The target is a C40 family peptidase from a Candidatus Fermentithermobacillaceae bacterium.

Target sequence: MKYEDFVGIPFRFGGRDKSGIDCLGLVCAYQRHRGFYIPDRDGLPMERDRQPDYMERAIKTLSKYCVQVEEVEPGDIILMRLPGGYTHIGVMVDESNMLHVLKNRPSGVEPVLKYGRRVVAVFRPITPLRHRNRLA

Starting minibinder sequence: MNFSRFFKNFFRRLRRFVRLFLSIFKPKYEKFYEKNGGKDGPSSEREFMREMLREFARALREFLREE

All structures and binding outcomes here are computed predictions, not measurements.

## Round 1: F17V

Phe17, on the binder's first helix, only grazes target Leu113 and Gly116. Due to F17V, the predicted interaction is undermined, and the starting design remains the parent. The variant cannot be placed reliably on the target, so there are no contacts to read; valine may be too short here, or too poor a helix former.

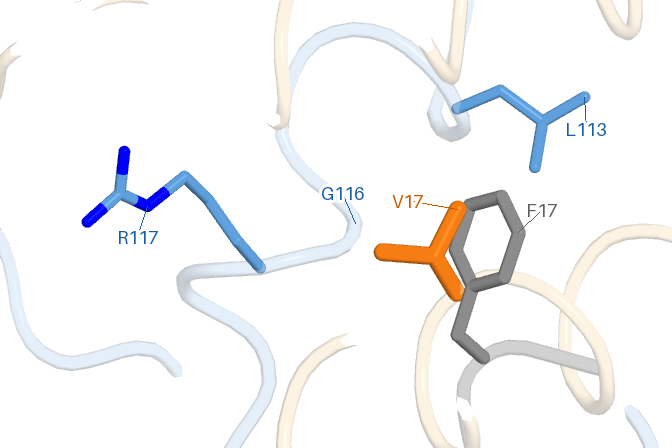
F17V near target Leu113, Gly116 and Arg117, with the old side chain gray, the new one orange and target residues blue. The close-ups each come from a single predicted structure, whose polar contacts are dashed; the text follows the consensus of the predictions, so the two can differ.

## Round 2: P27L

Binder Pro27 lies within helix 1, against target Glu95. The P27L substitution greatly enhances predicted affinity, and this variant becomes the parent. Leucine rests on the same glutamate, so a new partner is not the explanation. More likely, replacing proline restores a backbone hydrogen bond and steadies the helix where it meets the target's loop.

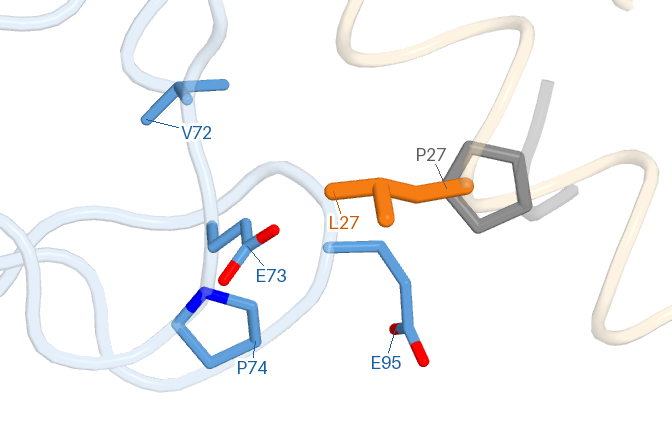
P27L with target Val72, Glu73, Pro74 and Glu95.

## Round 3: E66D

Glu66, in the binder's tail, just brushes target Arg117. For E66D, the model expects binding to hold, and the parent is kept. Aspartate settles against Arg117 and Arg118 and forms a salt bridge with the latter. An exposed ion pair on a mobile tail may simply be worth little.

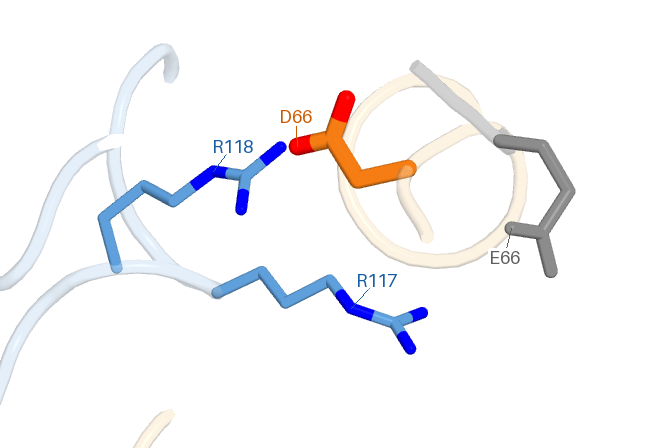
E66D beside target Arg117 and Arg118.

## Round 4: F17L

In the current parent, Phe17 lies against target Gly116. The predicted affinity of the F17L variant comes out about even with the parent's, and it is not adopted. Leucine keeps the Gly116 contact, although binder Arg16 slips off target Val120. An aromatic ring therefore looks dispensable, and leucine may supply the reach or helix preference that valine lacks.

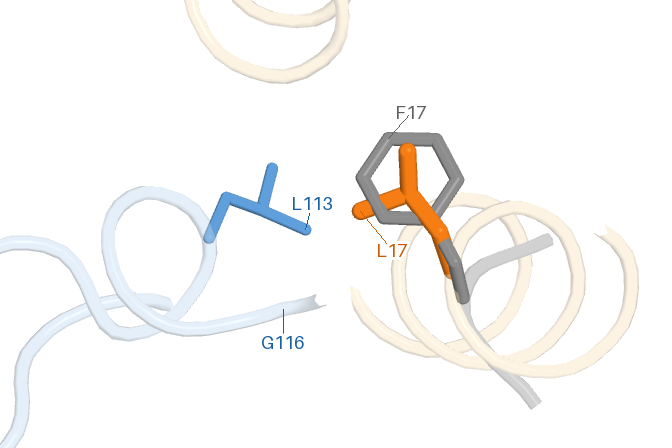
F17L beside target Leu113 and Gly116.

## Round 5: R19Y, L20V, K26R, K28R

Along helix 1, Arg19 pairs with target Glu70, Leu20 sits on target Val72 and Leu113, Lys26 skims target Glu71, and Lys28 leans on target Glu95. Together, the four mutations sharply weaken predicted binding and are discarded.

Tyr19 loses the salt bridge, and Val20 no longer reaches Leu113. These losses probably outweigh the additions: Arg26 pairs with Glu71, Arg28 hydrogen-bonds to target Ser96, and binder Ser23 closes on Val72. No single mutation can be blamed.

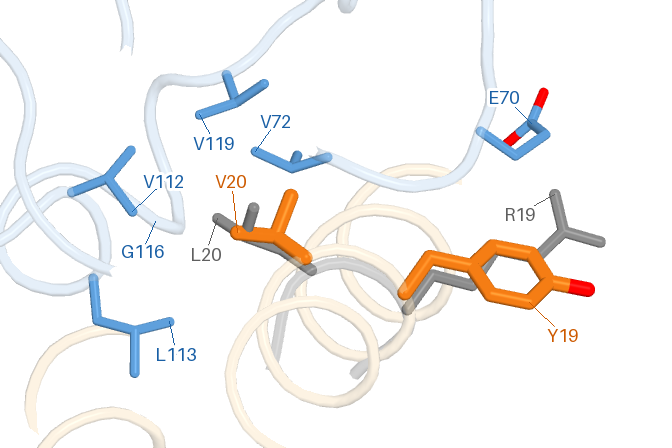
L20V and R19Y with target Glu70, Val72, Val112 and Leu113.

## Round 6: R13D, R16W, L27I, R65D

Binder Arg13 sits near the like charge of target Arg117, to which binder Arg65 makes a backbone hydrogen bond. Arg16 bonds to the backbone of target Val119 and touches Val120, while Leu27 meets target Glu95. The combined variant shows a loss in computed affinity, so the parent stands.

Asp13 pairs with Arg117, Trp16 spreads over target Val119, Ala121 and Val122, and Ile27 stays on Glu95. However, Asp65 has no lasting contact, and binder Phe17, Ser23 and Lys31 each lose a packing partner, though Ser23 gains target Val72. The helix may be seated less well overall.

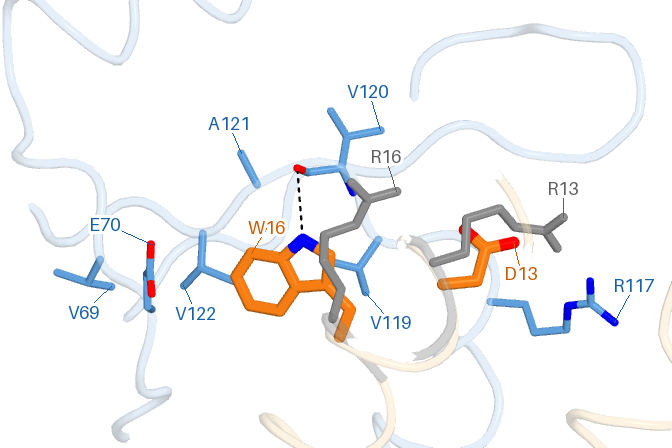
R16W and R13D with target Arg117 and Val119 through Val122.

## Round 7: A59K, F63H

On the binder's second helix, Ala59 touches target Leu113 and Phe63 lies along target Arg117. Due to A59K and F63H, the modelled interaction is severely undermined, and neither is kept. No dependable binding geometry emerges. A long, charged lysine plausibly fits badly against Leu113, but losing the phenyl ring could matter too.

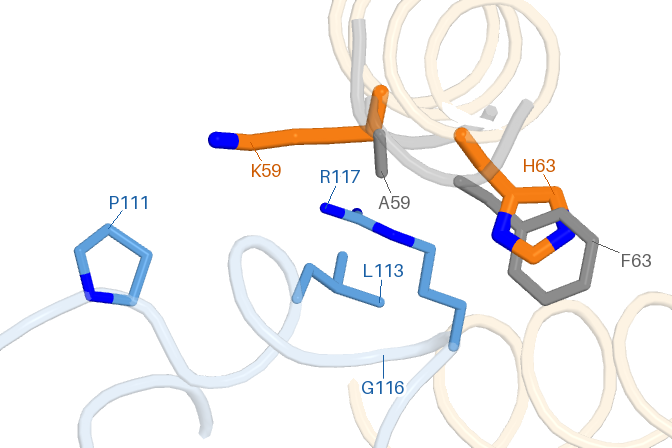
F63H and A59K near target Leu113, Gly116 and Arg117.

## Round 8: K31Y

Binder Lys31 lies against target Glu95 and forms a salt bridge with it. The K31Y substitution reduces predicted affinity, so lysine stays. Tyrosine finds no stable partner on the target, which suggests that this part of helix 1 benefits from a positive charge facing the glutamate.

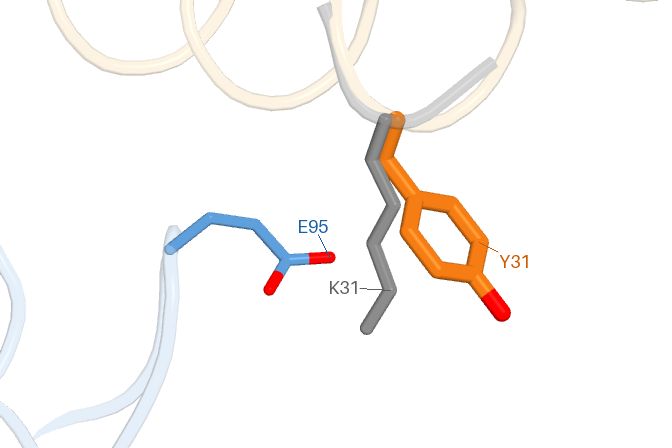
K31Y opposite target Glu95.

## Round 9: F21L, K31Y, A59I, E67D

Binder Phe21 and Ala59 both touch target Leu113, Lys31 pairs with target Glu95, and the terminal Glu67 rests on target Pro83. For this set, the model expects binding to fall steeply, and the parent is retained.

Leu21 and Ile59 still meet Leu113, Tyr31 touches Glu95 without a salt bridge, and Asp67 pairs with target Arg117. Binder Leu20 and Ile24 even pick up target Val119 and Val112, respectively. K31Y probably accounts for part of the drop; the contacts do not clearly explain the rest.

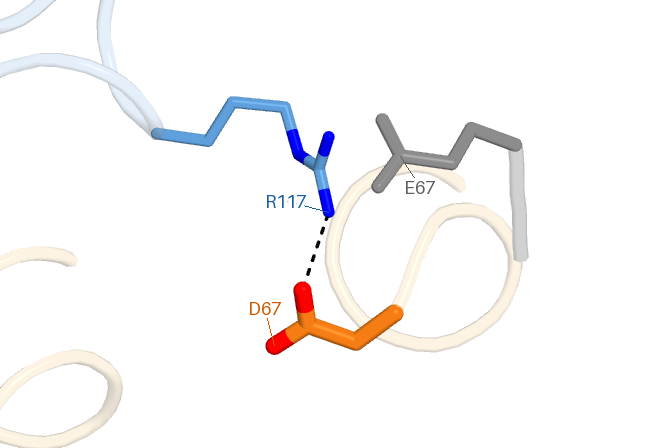
E67D beside target Arg117, with the old binder superimposed on the new pose.

## Round 10: I24Q

Ile24, on helix 1, nestles against target Ser96 and Leu113. Set against the parent, the I24Q variant comes out far behind in predicted affinity and is dropped. Glutamine keeps both neighbours and adds target Glu95, so the likely trouble is chemistry: a polar amide is costly to bury beside a leucine.

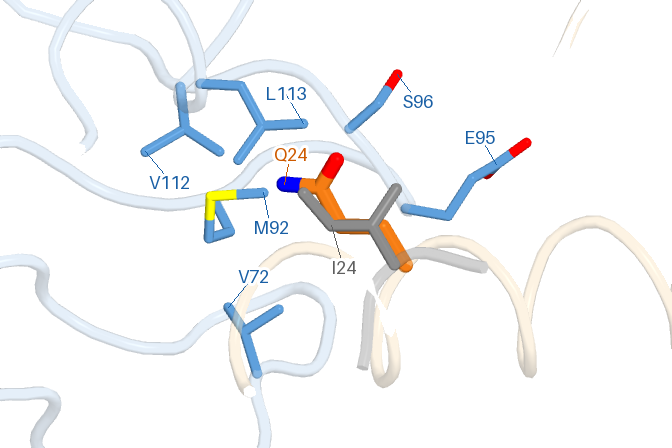
I24Q among target Val72, Glu95, Ser96 and Leu113.

## Round 11: K31R, F63T

Binder Lys31 pairs with target Glu95, and Phe63 covers target Arg117. K31R with F63T greatly weakens predicted binding, and the parent stays. Arg31 preserves the salt bridge, while Thr63 still touches Arg117 and adds a backbone hydrogen bond, so the contacts offer no explanation. Losing the broad aromatic face is a reasonable suspect, but neither mutation is tested alone.

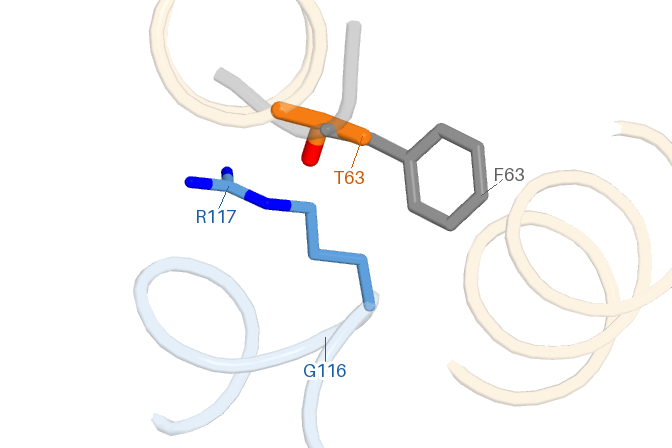
F63T beside target Gly116 and Arg117.

## Round 12: R13S, E62R

Binder Arg13 is close to the positive charge of target Arg117, and Glu62, on helix 2, touches target Lys114. The double variant shows a gain in computed affinity and becomes the parent.

Ser13 hardly contacts Arg117, and Arg62 remains against Lys114. Relief of repulsion at position 13 is a plausible cause, perhaps masked by the accompanying mutations in round 6. Still, Arg62 itself sits beside a positive residue, and the two effects cannot be separated.

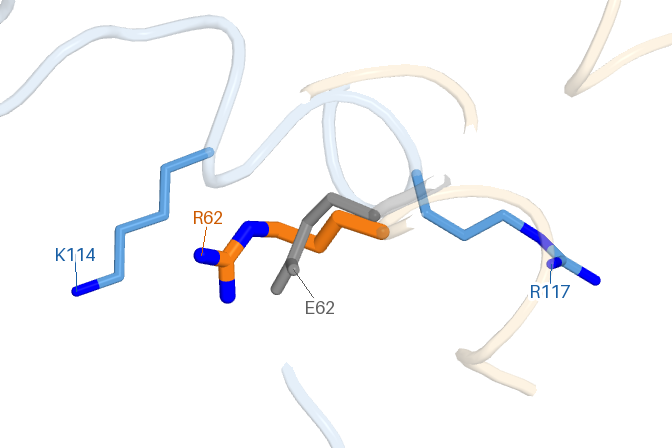
E62R with target Lys114 and Arg117.

## Round 13: I24V, Y33V

Binder Ile24 contacts target Ser96 and Leu113, whereas Tyr33 has no regular partner on the target. With I24V and Y33V, the predicted interaction is essentially undisturbed, and the parent is unchanged. Val24 keeps only Ser96, Val33 stays clear, and binder Glu66 loses its bonds to target Arg117 and Arg118. Compared with glutamine, valine suggests that staying nonpolar at position 24 matters more than reach.

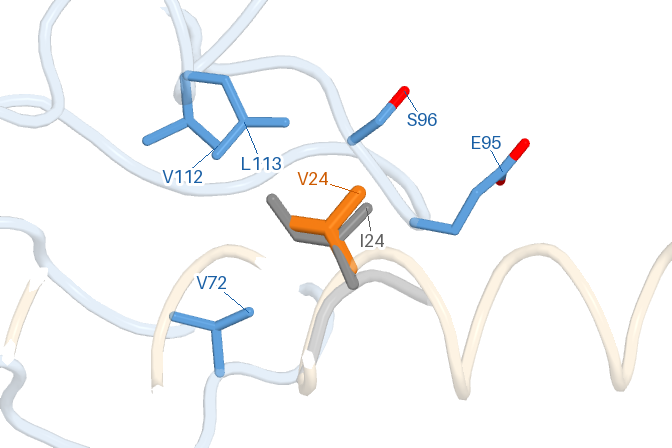
I24V with target Ser96, Val112 and Leu113.

## Round 14: F10M, E66N

Binder Phe10 grazes target Arg117. In this parent, Glu66 lies against target Arg117 and Arg118, with a backbone hydrogen bond to the first and a salt bridge to the second. The F10M and E66N substitutions are roughly neutral for predicted affinity and are not retained. Met10 remains peripheral, and Asn66 hydrogen-bonds to Arg118, apparently an adequate replacement for the charge pair.

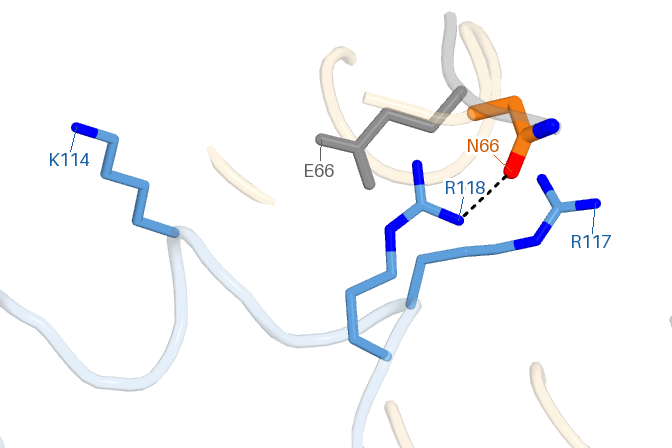
E66N near target Lys114, Arg117 and Arg118.

## Round 15: E67A

The binder's last residue, Glu67, now only skims target Arg117 and Arg118. For E67A, the model expects binding to hold, and the parent carries on. Alanine makes the same glancing contacts, so the terminal side chain probably contributes little.

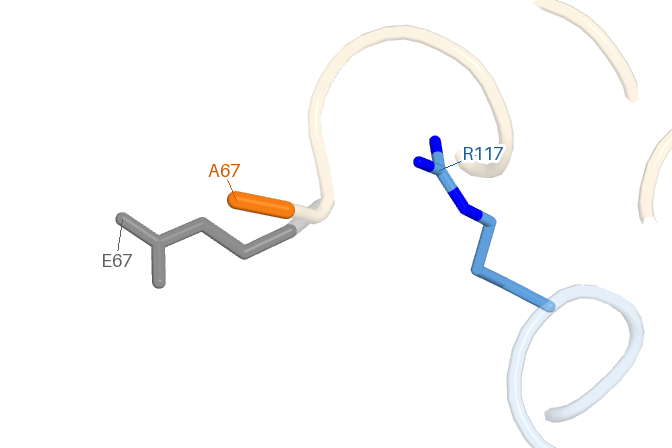
E67A near target Arg117.

## Round 16: F3P, R16I, E66D, E67A

Binder Phe3 makes no lasting contact, while Arg16 lies on target Val119 and Val120 and bonds to the Val119 backbone. Glu66 engages target Arg117 and Arg118, which Glu67 merely brushes. In predicted affinity this variant comes out ahead of the parent and replaces it.

Ile16 gives up the hydrogen bond but keeps both valines, a natural match for an aliphatic side chain. Asp66 holds both arginines without the salt bridge, Ala67 stays marginal, and Pro3 remains off the interface. Elsewhere, Phe17 gains target Leu113, Ser23 presses on target Val72, and Arg62 bonds to the backbone of target Lys114, though Lys31 loses its packing against target Glu95. Since each tail mutation is neutral alone in earlier parents, R16I is an attractive explanation, but it is not isolated.

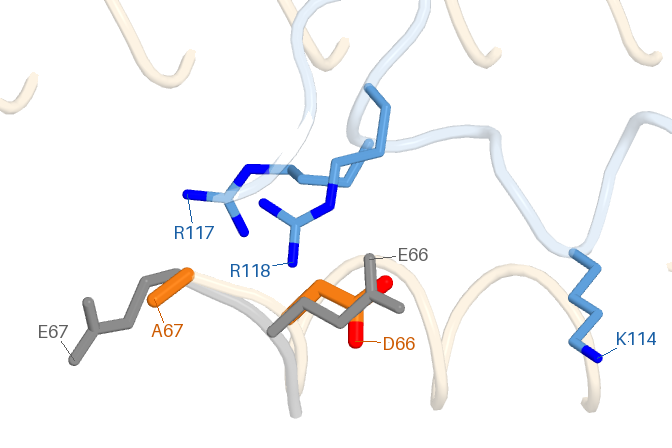
E66D and E67A with target Lys114, Arg117 and Arg118.

## Round 17: I24V, E34R

Binder Ile24 still sits on target Ser96 and Leu113, and Glu34 has no consistent contact. I24V with E34R leaves predicted binding about unchanged, and neither is carried forward. Val24 and binder Phe17 both lose Leu113, and Arg34 finds no partner. The other binder residues around Leu113 may cover it well enough.

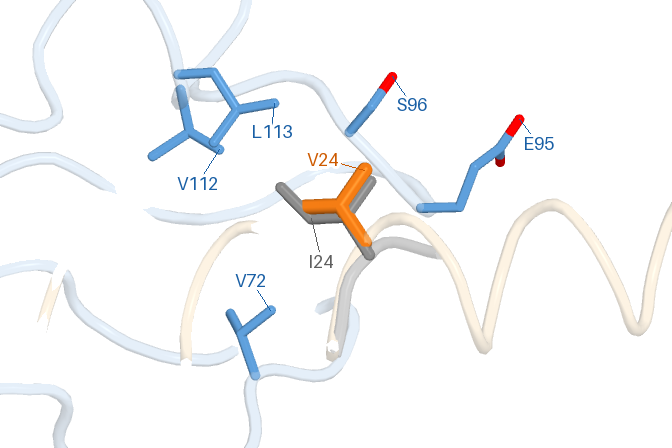
I24V among target Val72, Ser96 and Leu113.

## Round 18: F10A, R19T, I24P, A59S

Binder Phe10 skims target Arg117, Arg19 pairs with target Glu70, and Ile24 and Ala59 both touch target Leu113, with Ile24 also on Ser96. This variant shows a large loss in computed affinity and is set aside. It has no trustworthy placement on the target. Proline could distort helix 1 at the heart of the interface, and threonine cannot form the salt bridge, but the individual costs are unknown.

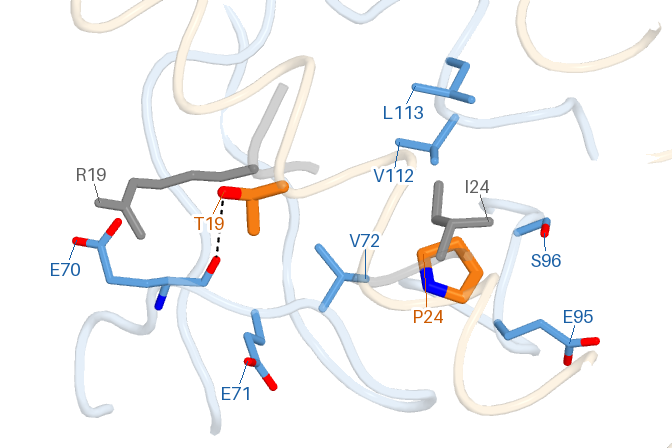
I24P and R19T with target Glu70, Ser96 and Leu113.

## Round 19: I24V, Y33V

This pair returns on the newer parent, where Ile24 meets target Ser96 and Leu113 and Tyr33 lies off the interface. With both mutations, the modelled interaction is again about undisturbed, and the parent is kept. Val24 retains Ser96 but, like binder Phe17, lets go of Leu113, and Val33 engages nothing. A slightly smaller nonpolar residue again seems tolerable at position 24.

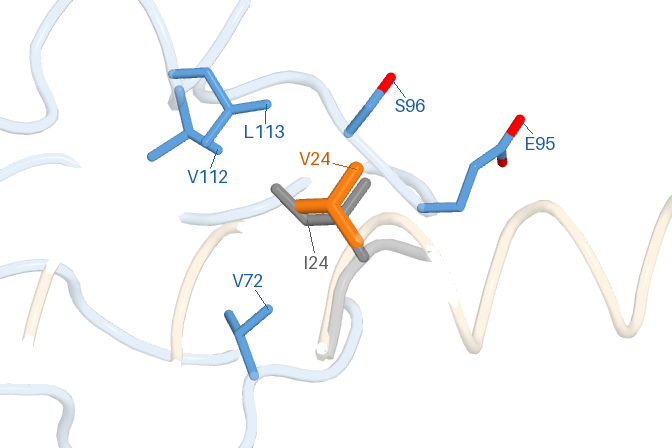
I24V beside target Glu95, Ser96 and Leu113.

## The best design and what the target favors

The best design comes from round 16 and is predicted to bind far better than the start. It carries F3P, R13S, R16I, P27L, E62R, E66D and E67A, and its interface is modelled with confidence.

Final sequence: MNPSRFFKNFFRSLRIFVRLFLSIFKLKYEKFYEKNGGKDGPSSEREFMREMLREFARALRRFLRDA

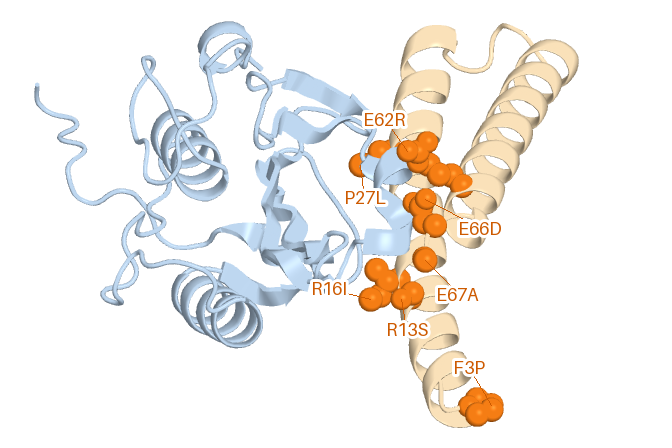
The final complex, with the target pale blue, the binder pale orange and side chains that differ from the start as orange spheres.

The predictions favor a nonpolar binder face around target Leu113, built from Phe17, Leu20, Phe21, Ile24 and Ala59 and extended by Ile16 onto target Val119 and Val120. Position 17 accepts leucine but not valine, and position 24 accepts valine but not glutamine. At position 27, leucine in place of proline gives the clearest single gain.

Along the target's acidic loops, they favor positive binder residues: Arg19 facing Glu70, Lys26 facing Glu71 and, best supported, Lys31 facing Glu95. Binder Ser23 adds a hydrogen bond to the backbone of target Val72. Near target Lys114, Arg117 and Arg118, the preferred design combines an uncharged Ser13 with Arg62 and an aromatic Phe63, while tail positions 66 and 67 are forgiving.

The predictions argue against polar side chains in the nonpolar patch, proline in the contacting stretch of helix 1, and losing the charge at position 31. Every variant that alters Arg19, Leu20, Phe21, Ala59 or Phe63 fares far worse, so these are sensible to keep, although each is changed only alongside other mutations.